Substitutions in an antibody Fv directed at a UVR domain-containing protein

The target was a UVR domain-containing protein from Pentapetalae, possibly a single domain of it, and the site lay on its helices. Every structure and effect reported here was computed, and none was measured.

Target sequence: MTRIRSIKEEIDGVNEDMEAAERAYDLSRAAELKYGTLMSLQRHLGEAEKNLSEYRKSGKYFLREEVTDLDIAEIVNK

Starting Fv: VH: EVQLVESGGGLVQPGGSLRLSCAASGYTFTDYMIHWVRQAPGKGLEWIGGIPPKVGVPIFSPKFKGRFTISADTSKNTAYLQMNSLRAEDTAVYYCARDNDEYGLAYWGQGTLVTVSS VL: DIQMTQSPSSLSASVGDRVTITCRASSSKLYLDVHWYQQKPGKAPKLLIYSTSYLQSGVPSRFSGSRSGTDFTLTISSLQPEDFATYYCQQDYSGFTFGQGTKVEIK

Numbering is sequential along each chain. Binder residues carry a VH or VL prefix, and unprefixed residues belong to the target. Each mutant was made from the best design so far, initially the starting Fv.

The first mutant combined VH V55A/D101S with VL Y31L/Y93T. VH Val55 had rested on Tyr35 and VH Asp101 on Met39. VL Tyr31 had touched Ser6, Ile7, Glu10, Leu41 and His44, and VL Tyr93 had met Glu10, Thr37, Ser40 and Leu41. The mutant was predicted to be a poorer binder and was dropped. It could not be placed reliably on the target, and no single substitution could be blamed.

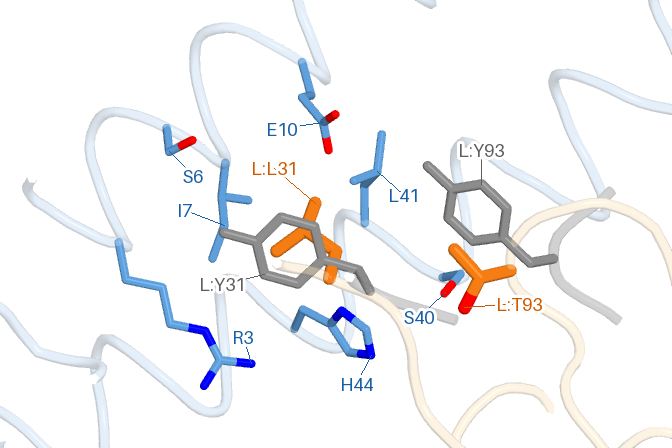
VL Y31L/Y93T, with old side chains in gray, new ones in orange and target residues, including Glu10, Leu41 and His44, in blue. Each close-up shows one of several predicted models, with close polar atoms joined by dashes; the text follows the consensus of the predictions, so the two can differ.

VH V55E/P58A with VL Y31F/Y54R again replaced VH Val55 and VL Tyr31, along with VH Pro58, which grazed Ser28, and VL Tyr54, which had no lasting contact. The set was expected to strengthen binding and was carried forward. VH Glu55 formed a salt bridge with Lys34 and a hydrogen bond with Tyr35, VL Arg54 paired with Glu47, and the VH Ala58 backbone bonded to Ser28. VL Phe31 traded its Ser6 hydrogen bond for packing against Arg3 and Ser6, while VL Tyr93 lost its bond to Glu10. The complementary charges may have helped, but were not tested separately.

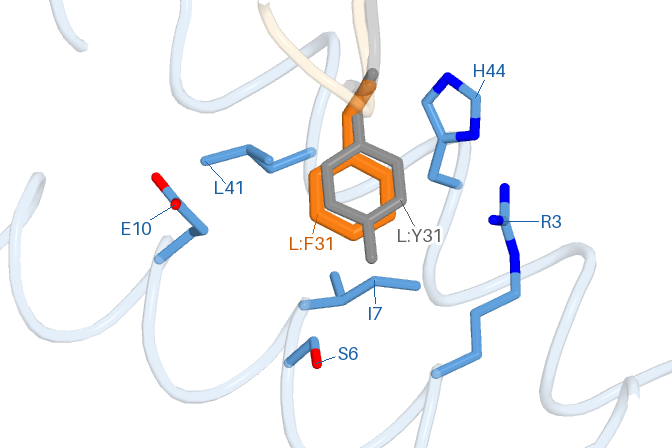
VL Y31F among Arg3, Ser6, Ile7, Glu10, Leu41 and His44.

VL G95Y replaced a CDR-L3 glycine that made no persistent contact. The mutant was computed to bind far less strongly than the best design so far, and no reliable binding geometry emerged. The large, rigid ring may not have fitted.

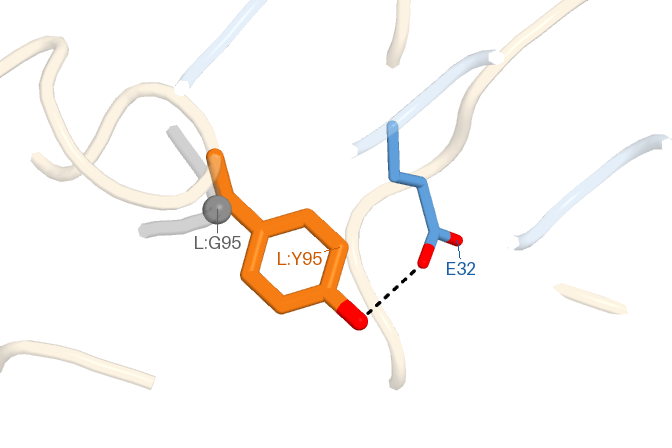
VL G95Y near Glu32.

VH P52Y came with VL R54N/S94D/F96R. VH Pro52 had lain against Tyr35, VL Arg54 had paired with Glu47, and VL Ser94 and VL Phe96 had brushed Thr37 and Tyr35, respectively. The predicted effect was unfavorable. The complex was too uncertain to reveal a cause.

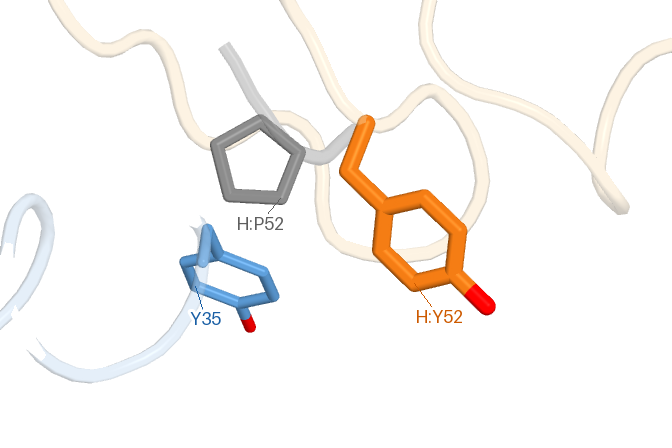
VH P52Y beside Tyr35.

VH E102L replaced a CDR-H3 glutamate that hydrogen-bonded to Gly36, Ser40 and, through its backbone, Arg43, while leaning on Met39. It appeared to enhance predicted affinity and was kept. The leucine nestled against Gly36, Met39 and Ser40 without those bonds, and VL Tyr93 came away from Ser40. This uncharged patch probably suited a medium-sized aliphatic side chain better than a carboxylate, which is costly to strip of water.

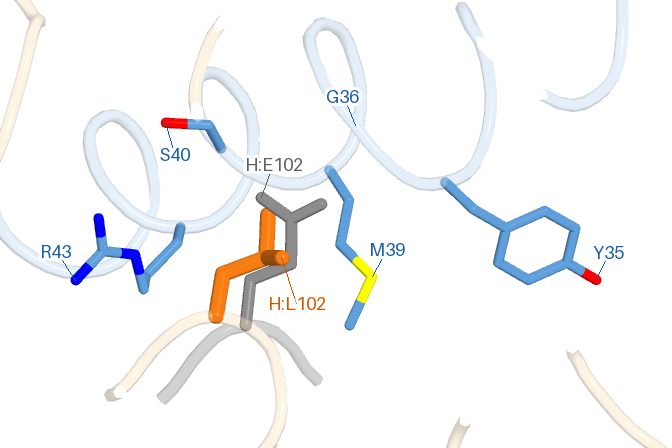
VH E102L with Gly36, Met39, Ser40 and Arg43.

VH D101G was joined by VL L30F/S53A/Y93K. VH Asp101 had touched Met39 and VL Tyr93 had held Thr37 and Leu41, whereas VL Leu30 and VL Ser53 lacked stable partners. These substitutions made the Fv a much poorer predicted binder, with no dependable placement. Loss of the tyrosine's packing was one possible cause.

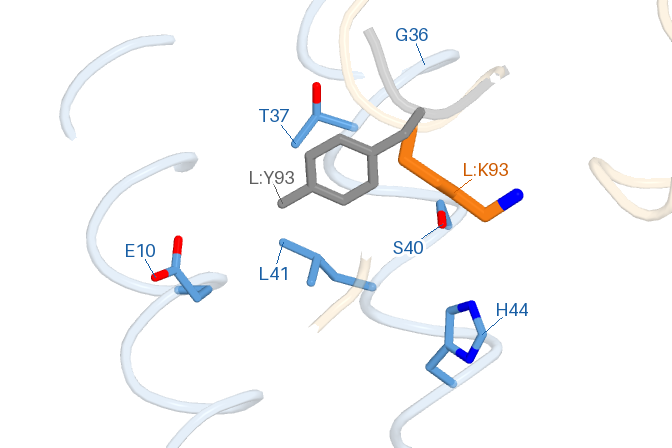
VL Y93K near Thr37, Ser40 and Leu41.

VL G95L revisited the unengaged CDR-L3 glycine. It was expected to leave binding about unchanged and was not kept. The leucine reached Glu32 and VL Tyr93 regained Ser40, but VH Ala58 lost its bond to Ser28. The position apparently had room for leucine, though not for tyrosine.

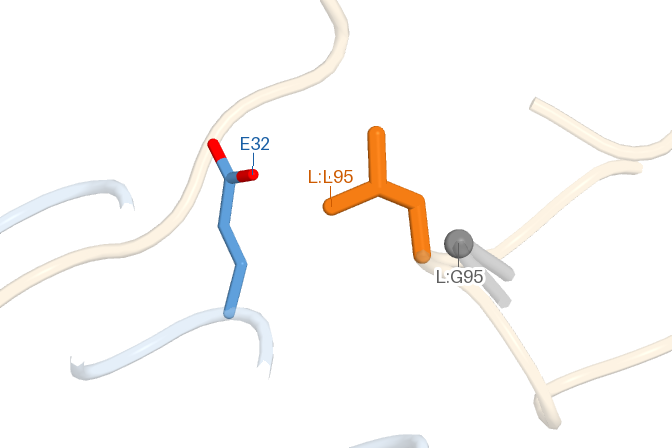
VL G95L near Glu32.

VL D92H replaced a CDR-L3 aspartate that only skimmed Gly36. The mutant was computed to bind about as strongly as the best design so far and was set aside. The histidine hydrogen-bonded to Ser40, VL Lys29 paired with Glu10 and VL Phe96 met Gly36, while VH Asp101 left Met39 and VL Phe31 left Glu10. Gains and losses may have cancelled.

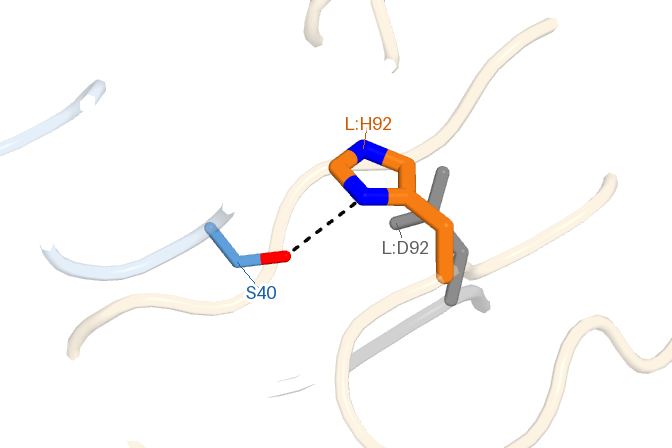
VL D92H beside Ser40.

VL D92Q put a neutral amide at the same position near Gly36. Essentially no effect was predicted, and the aspartate stayed. The glutamine remained marginal, although VL Lys29 again paired with Glu10. The negative charge here therefore seemed dispensable.

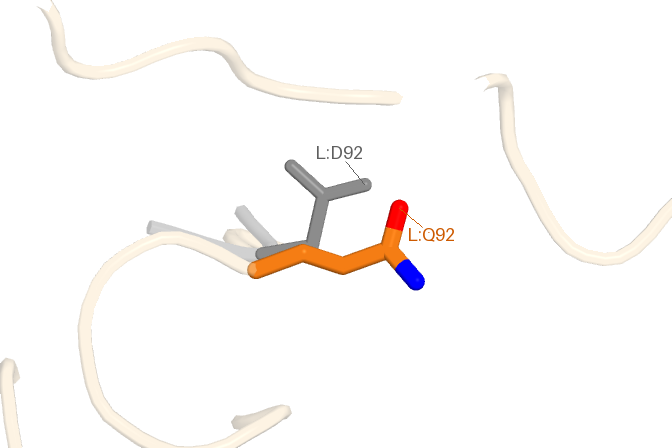
VL D92Q, with no target residue close enough to draw.

VL F31Y restored the hydroxyl to the CDR-L1 ring lying among Arg3, Ser6, Ile7, Glu10, Leu41 and His44. It seemed to leave modelled affinity intact, and phenylalanine was retained. The Ser6 hydrogen bond returned and the Arg3 contact disappeared. Either ring apparently served, suggesting that the earlier joint gain came from the other substitutions.

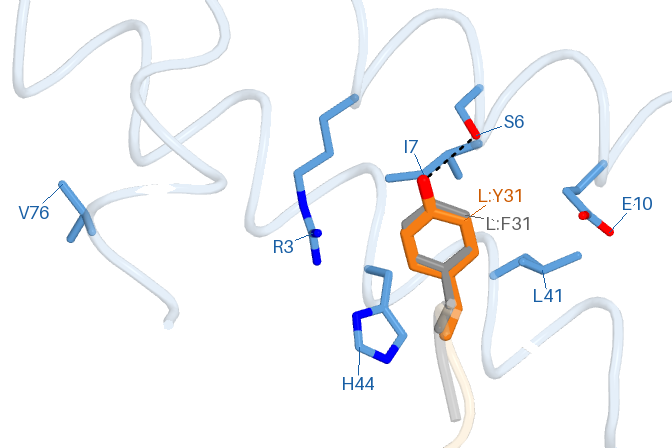
VL F31Y among Arg3, Ser6, Ile7, Leu41 and His44.

VH D101M replaced the CDR-H3 aspartate resting on Met39. Relative to the best design so far, it gave an equivalent predicted binder and was not adopted. Methionine made the same contact, so a more hydrophobic side chain seemed to add little.

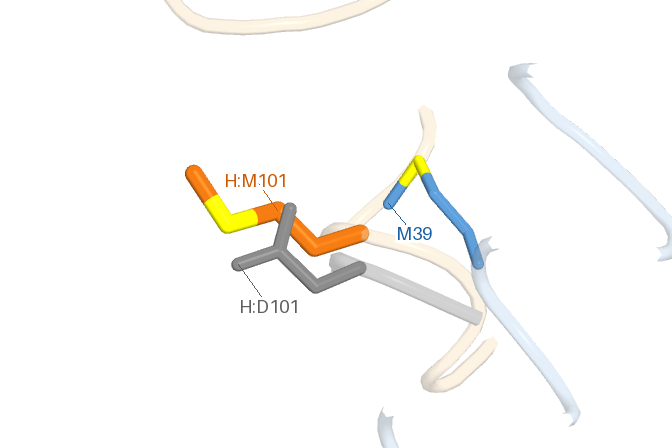
VH D101M beside Met39.

VH V57I enlarged a CDR-H2 valine that touched Leu27 and Ala31. Binding was expected to stay much the same, and valine remained. Isoleucine met the same residues, its extra carbon finding no new partner.

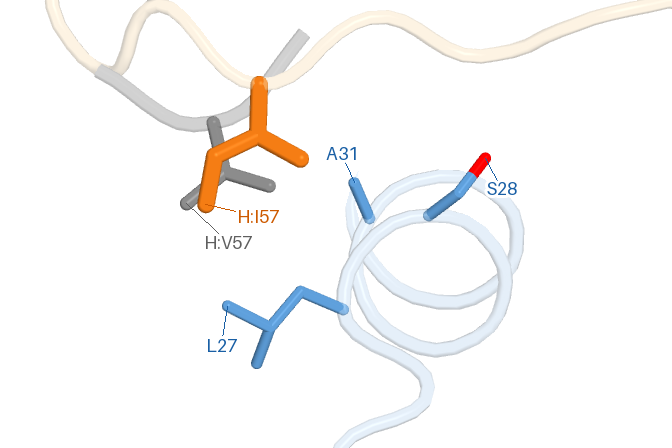
VH V57I with Leu27, Ser28 and Ala31.

VH E55Y was combined with VL D33N/S51R/Y93S. VH Glu55 had engaged Lys34 and Tyr35, and VL Asp33 had formed a salt bridge with Arg43 and a hydrogen bond with His44. VL Ser51 had grazed Arg43, and VL Tyr93 had held Thr37 and Leu41. The mutant was computed to bind far less strongly, and its position on the target was unresolved. Removing an acid and adding a base near Arg43 could have hurt, as could losing the VL Tyr93 ring.

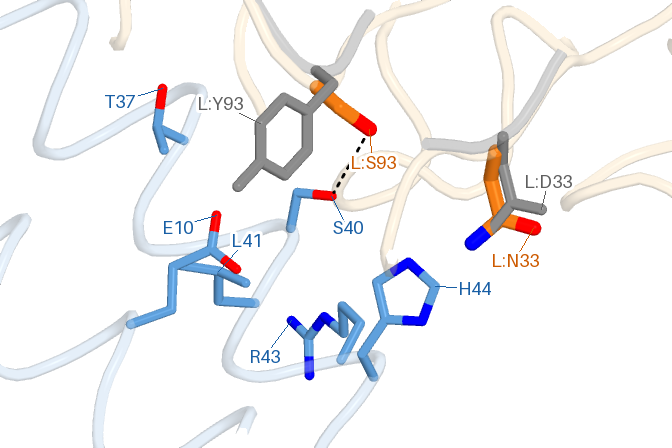
VL D33N/Y93S near Thr37, Leu41, Arg43 and His44.

VH M33I/D101V came with VL F31Y/D92Y. VH Met33 had touched Tyr35, VH Asp101 had touched Met39, VL Phe31 had covered the patch around Ile7 and Leu41, and VL Asp92 had skimmed Gly36. The predicted net effect was neutral, and the set was not kept. Both new VH residues preserved those contacts, VL Tyr31 bonded to Ser6 but left Arg3 and Glu10, and VL Tyr92 made only glancing contacts. Shifts elsewhere, including VH Leu102 exchanging Gly36 and Ser40 for Arg43, may have offset one another.

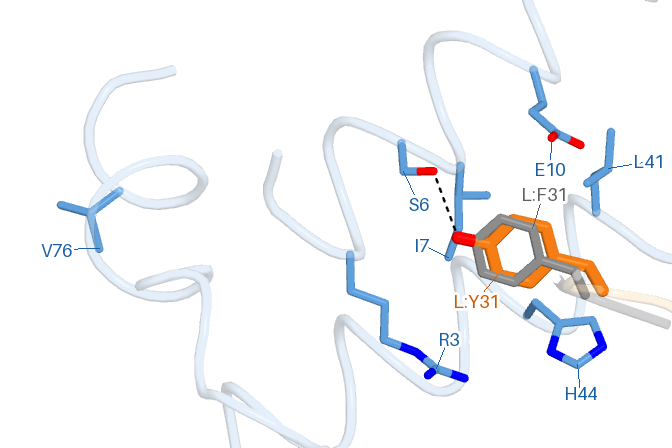
VL F31Y with Ser6, Ile7, Glu10, Leu41 and His44.

VH P52D replaced the CDR-H2 proline lying against Tyr35. It appeared to enhance predicted affinity and was carried forward. The aspartate kept that packing and added a hydrogen bond to Tyr35. VH Val57 and VH Ile59 also closed on this tyrosine, and VH Lys65 bonded to Ser28, while VH Glu55 released Lys34 and Tyr35. A better fit of the loop around Tyr35 probably outweighed the lost salt bridge.

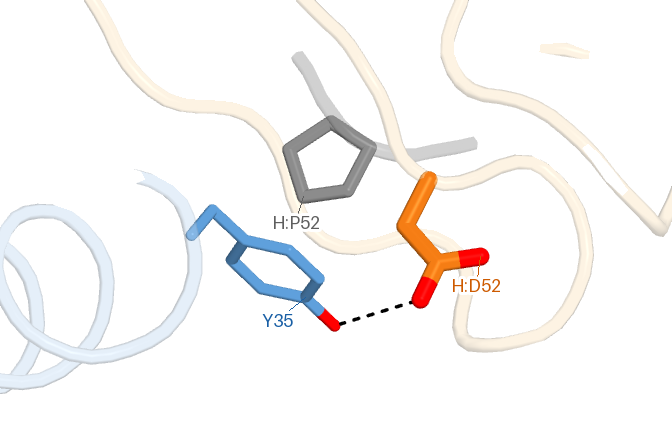
VH P52D beside Tyr35.

VH L102F enlarged the leucine that now touched Met39 and Ser40 and bonded through its backbone to Arg43. It made the Fv a poorer predicted binder and was dropped. Phenylalanine kept these contacts and added Gly36, so the contacts did not explain the decline, although a flat ring may fit less comfortably here.

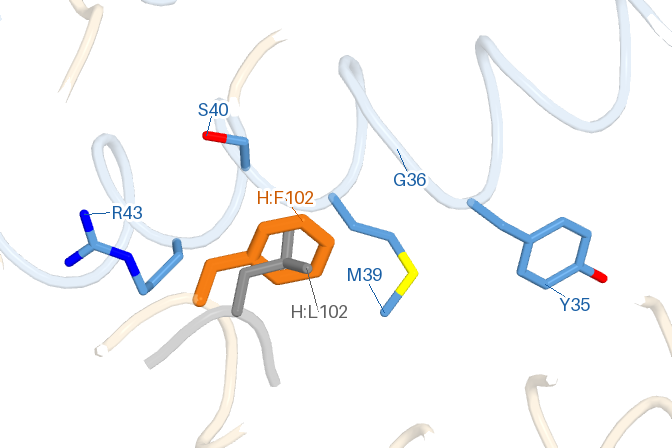
VH L102F with Gly36, Met39, Ser40 and Arg43.

VL F31I replaced the ring contacting Arg3, Ser6, Ile7, Glu10, Leu41 and His44. It was expected to weaken binding greatly and was discarded. Isoleucine held Ile7, Leu41 and His44 but no longer reached Arg3, Ser6 or Glu10. A smaller, branched side chain apparently could not span the surface that phenylalanine or tyrosine covered.

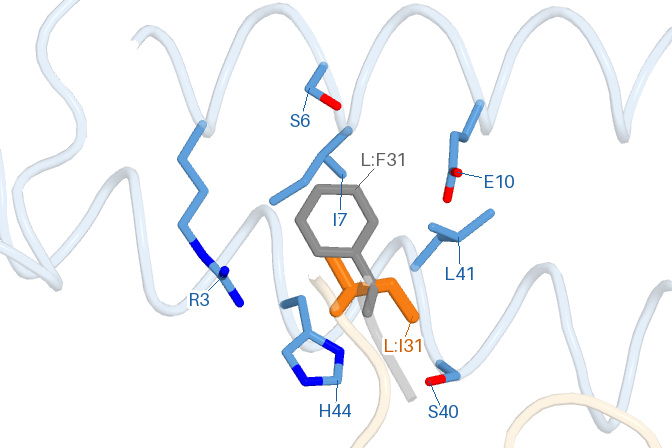
VL F31I among Arg3, Ser6, Ile7, Glu10, Leu41 and His44.

The best design overall carried VH P52D/V55E/P58A/E102L and VL Y31F/Y54R. It was predicted to bind far better than the starting Fv, with moderate confidence in its modelled interface.

Final Fv: VH: EVQLVESGGGLVQPGGSLRLSCAASGYTFTDYMIHWVRQAPGKGLEWIGGIDPKEGVAIFSPKFKGRFTISADTSKNTAYLQMNSLRAEDTAVYYCARDNDLYGLAYWGQGTLVTVSS VL: DIQMTQSPSSLSASVGDRVTITCRASSSKLFLDVHWYQQKPGKAPKLLIYSTSRLQSGVPSRFSGSRSGTDFTLTISSLQPEDFATYYCQQDYSGFTFGQGTKVEIK

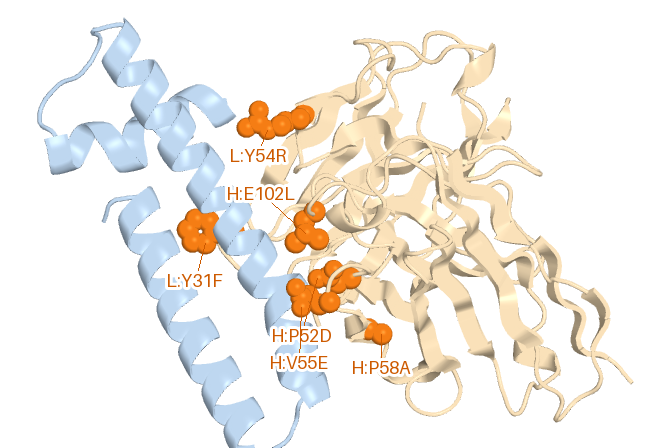
The final complex, with the target in pale blue, the binder in pale orange and side chains that differ from the start as orange spheres.

Taken together, the predictions favored an aromatic ring at VL position 31 across Ile7, Leu41 and His44, and leucine at VH position 102 against Met39 and Ser40. Around Tyr35, they favored a hydrogen-bonding aspartate at VH position 52, with nonpolar packing from VH Met33, VH Val57 and VH Ile59. They also supported keeping VL Tyr93 against Thr37 and Leu41 and the acidic VL Asp33 opposite Arg43, although these were changed only in combinations. The case for VH Glu55 and VL Arg54 was less certain, since their salt bridges were absent from the final model. The substitutions tried at VH positions 57 and 101 and VL position 92 brought no gain. The predictions argued against isoleucine at VL position 31, tyrosine at VL position 95, and glutamate or phenylalanine in place of VH Leu102.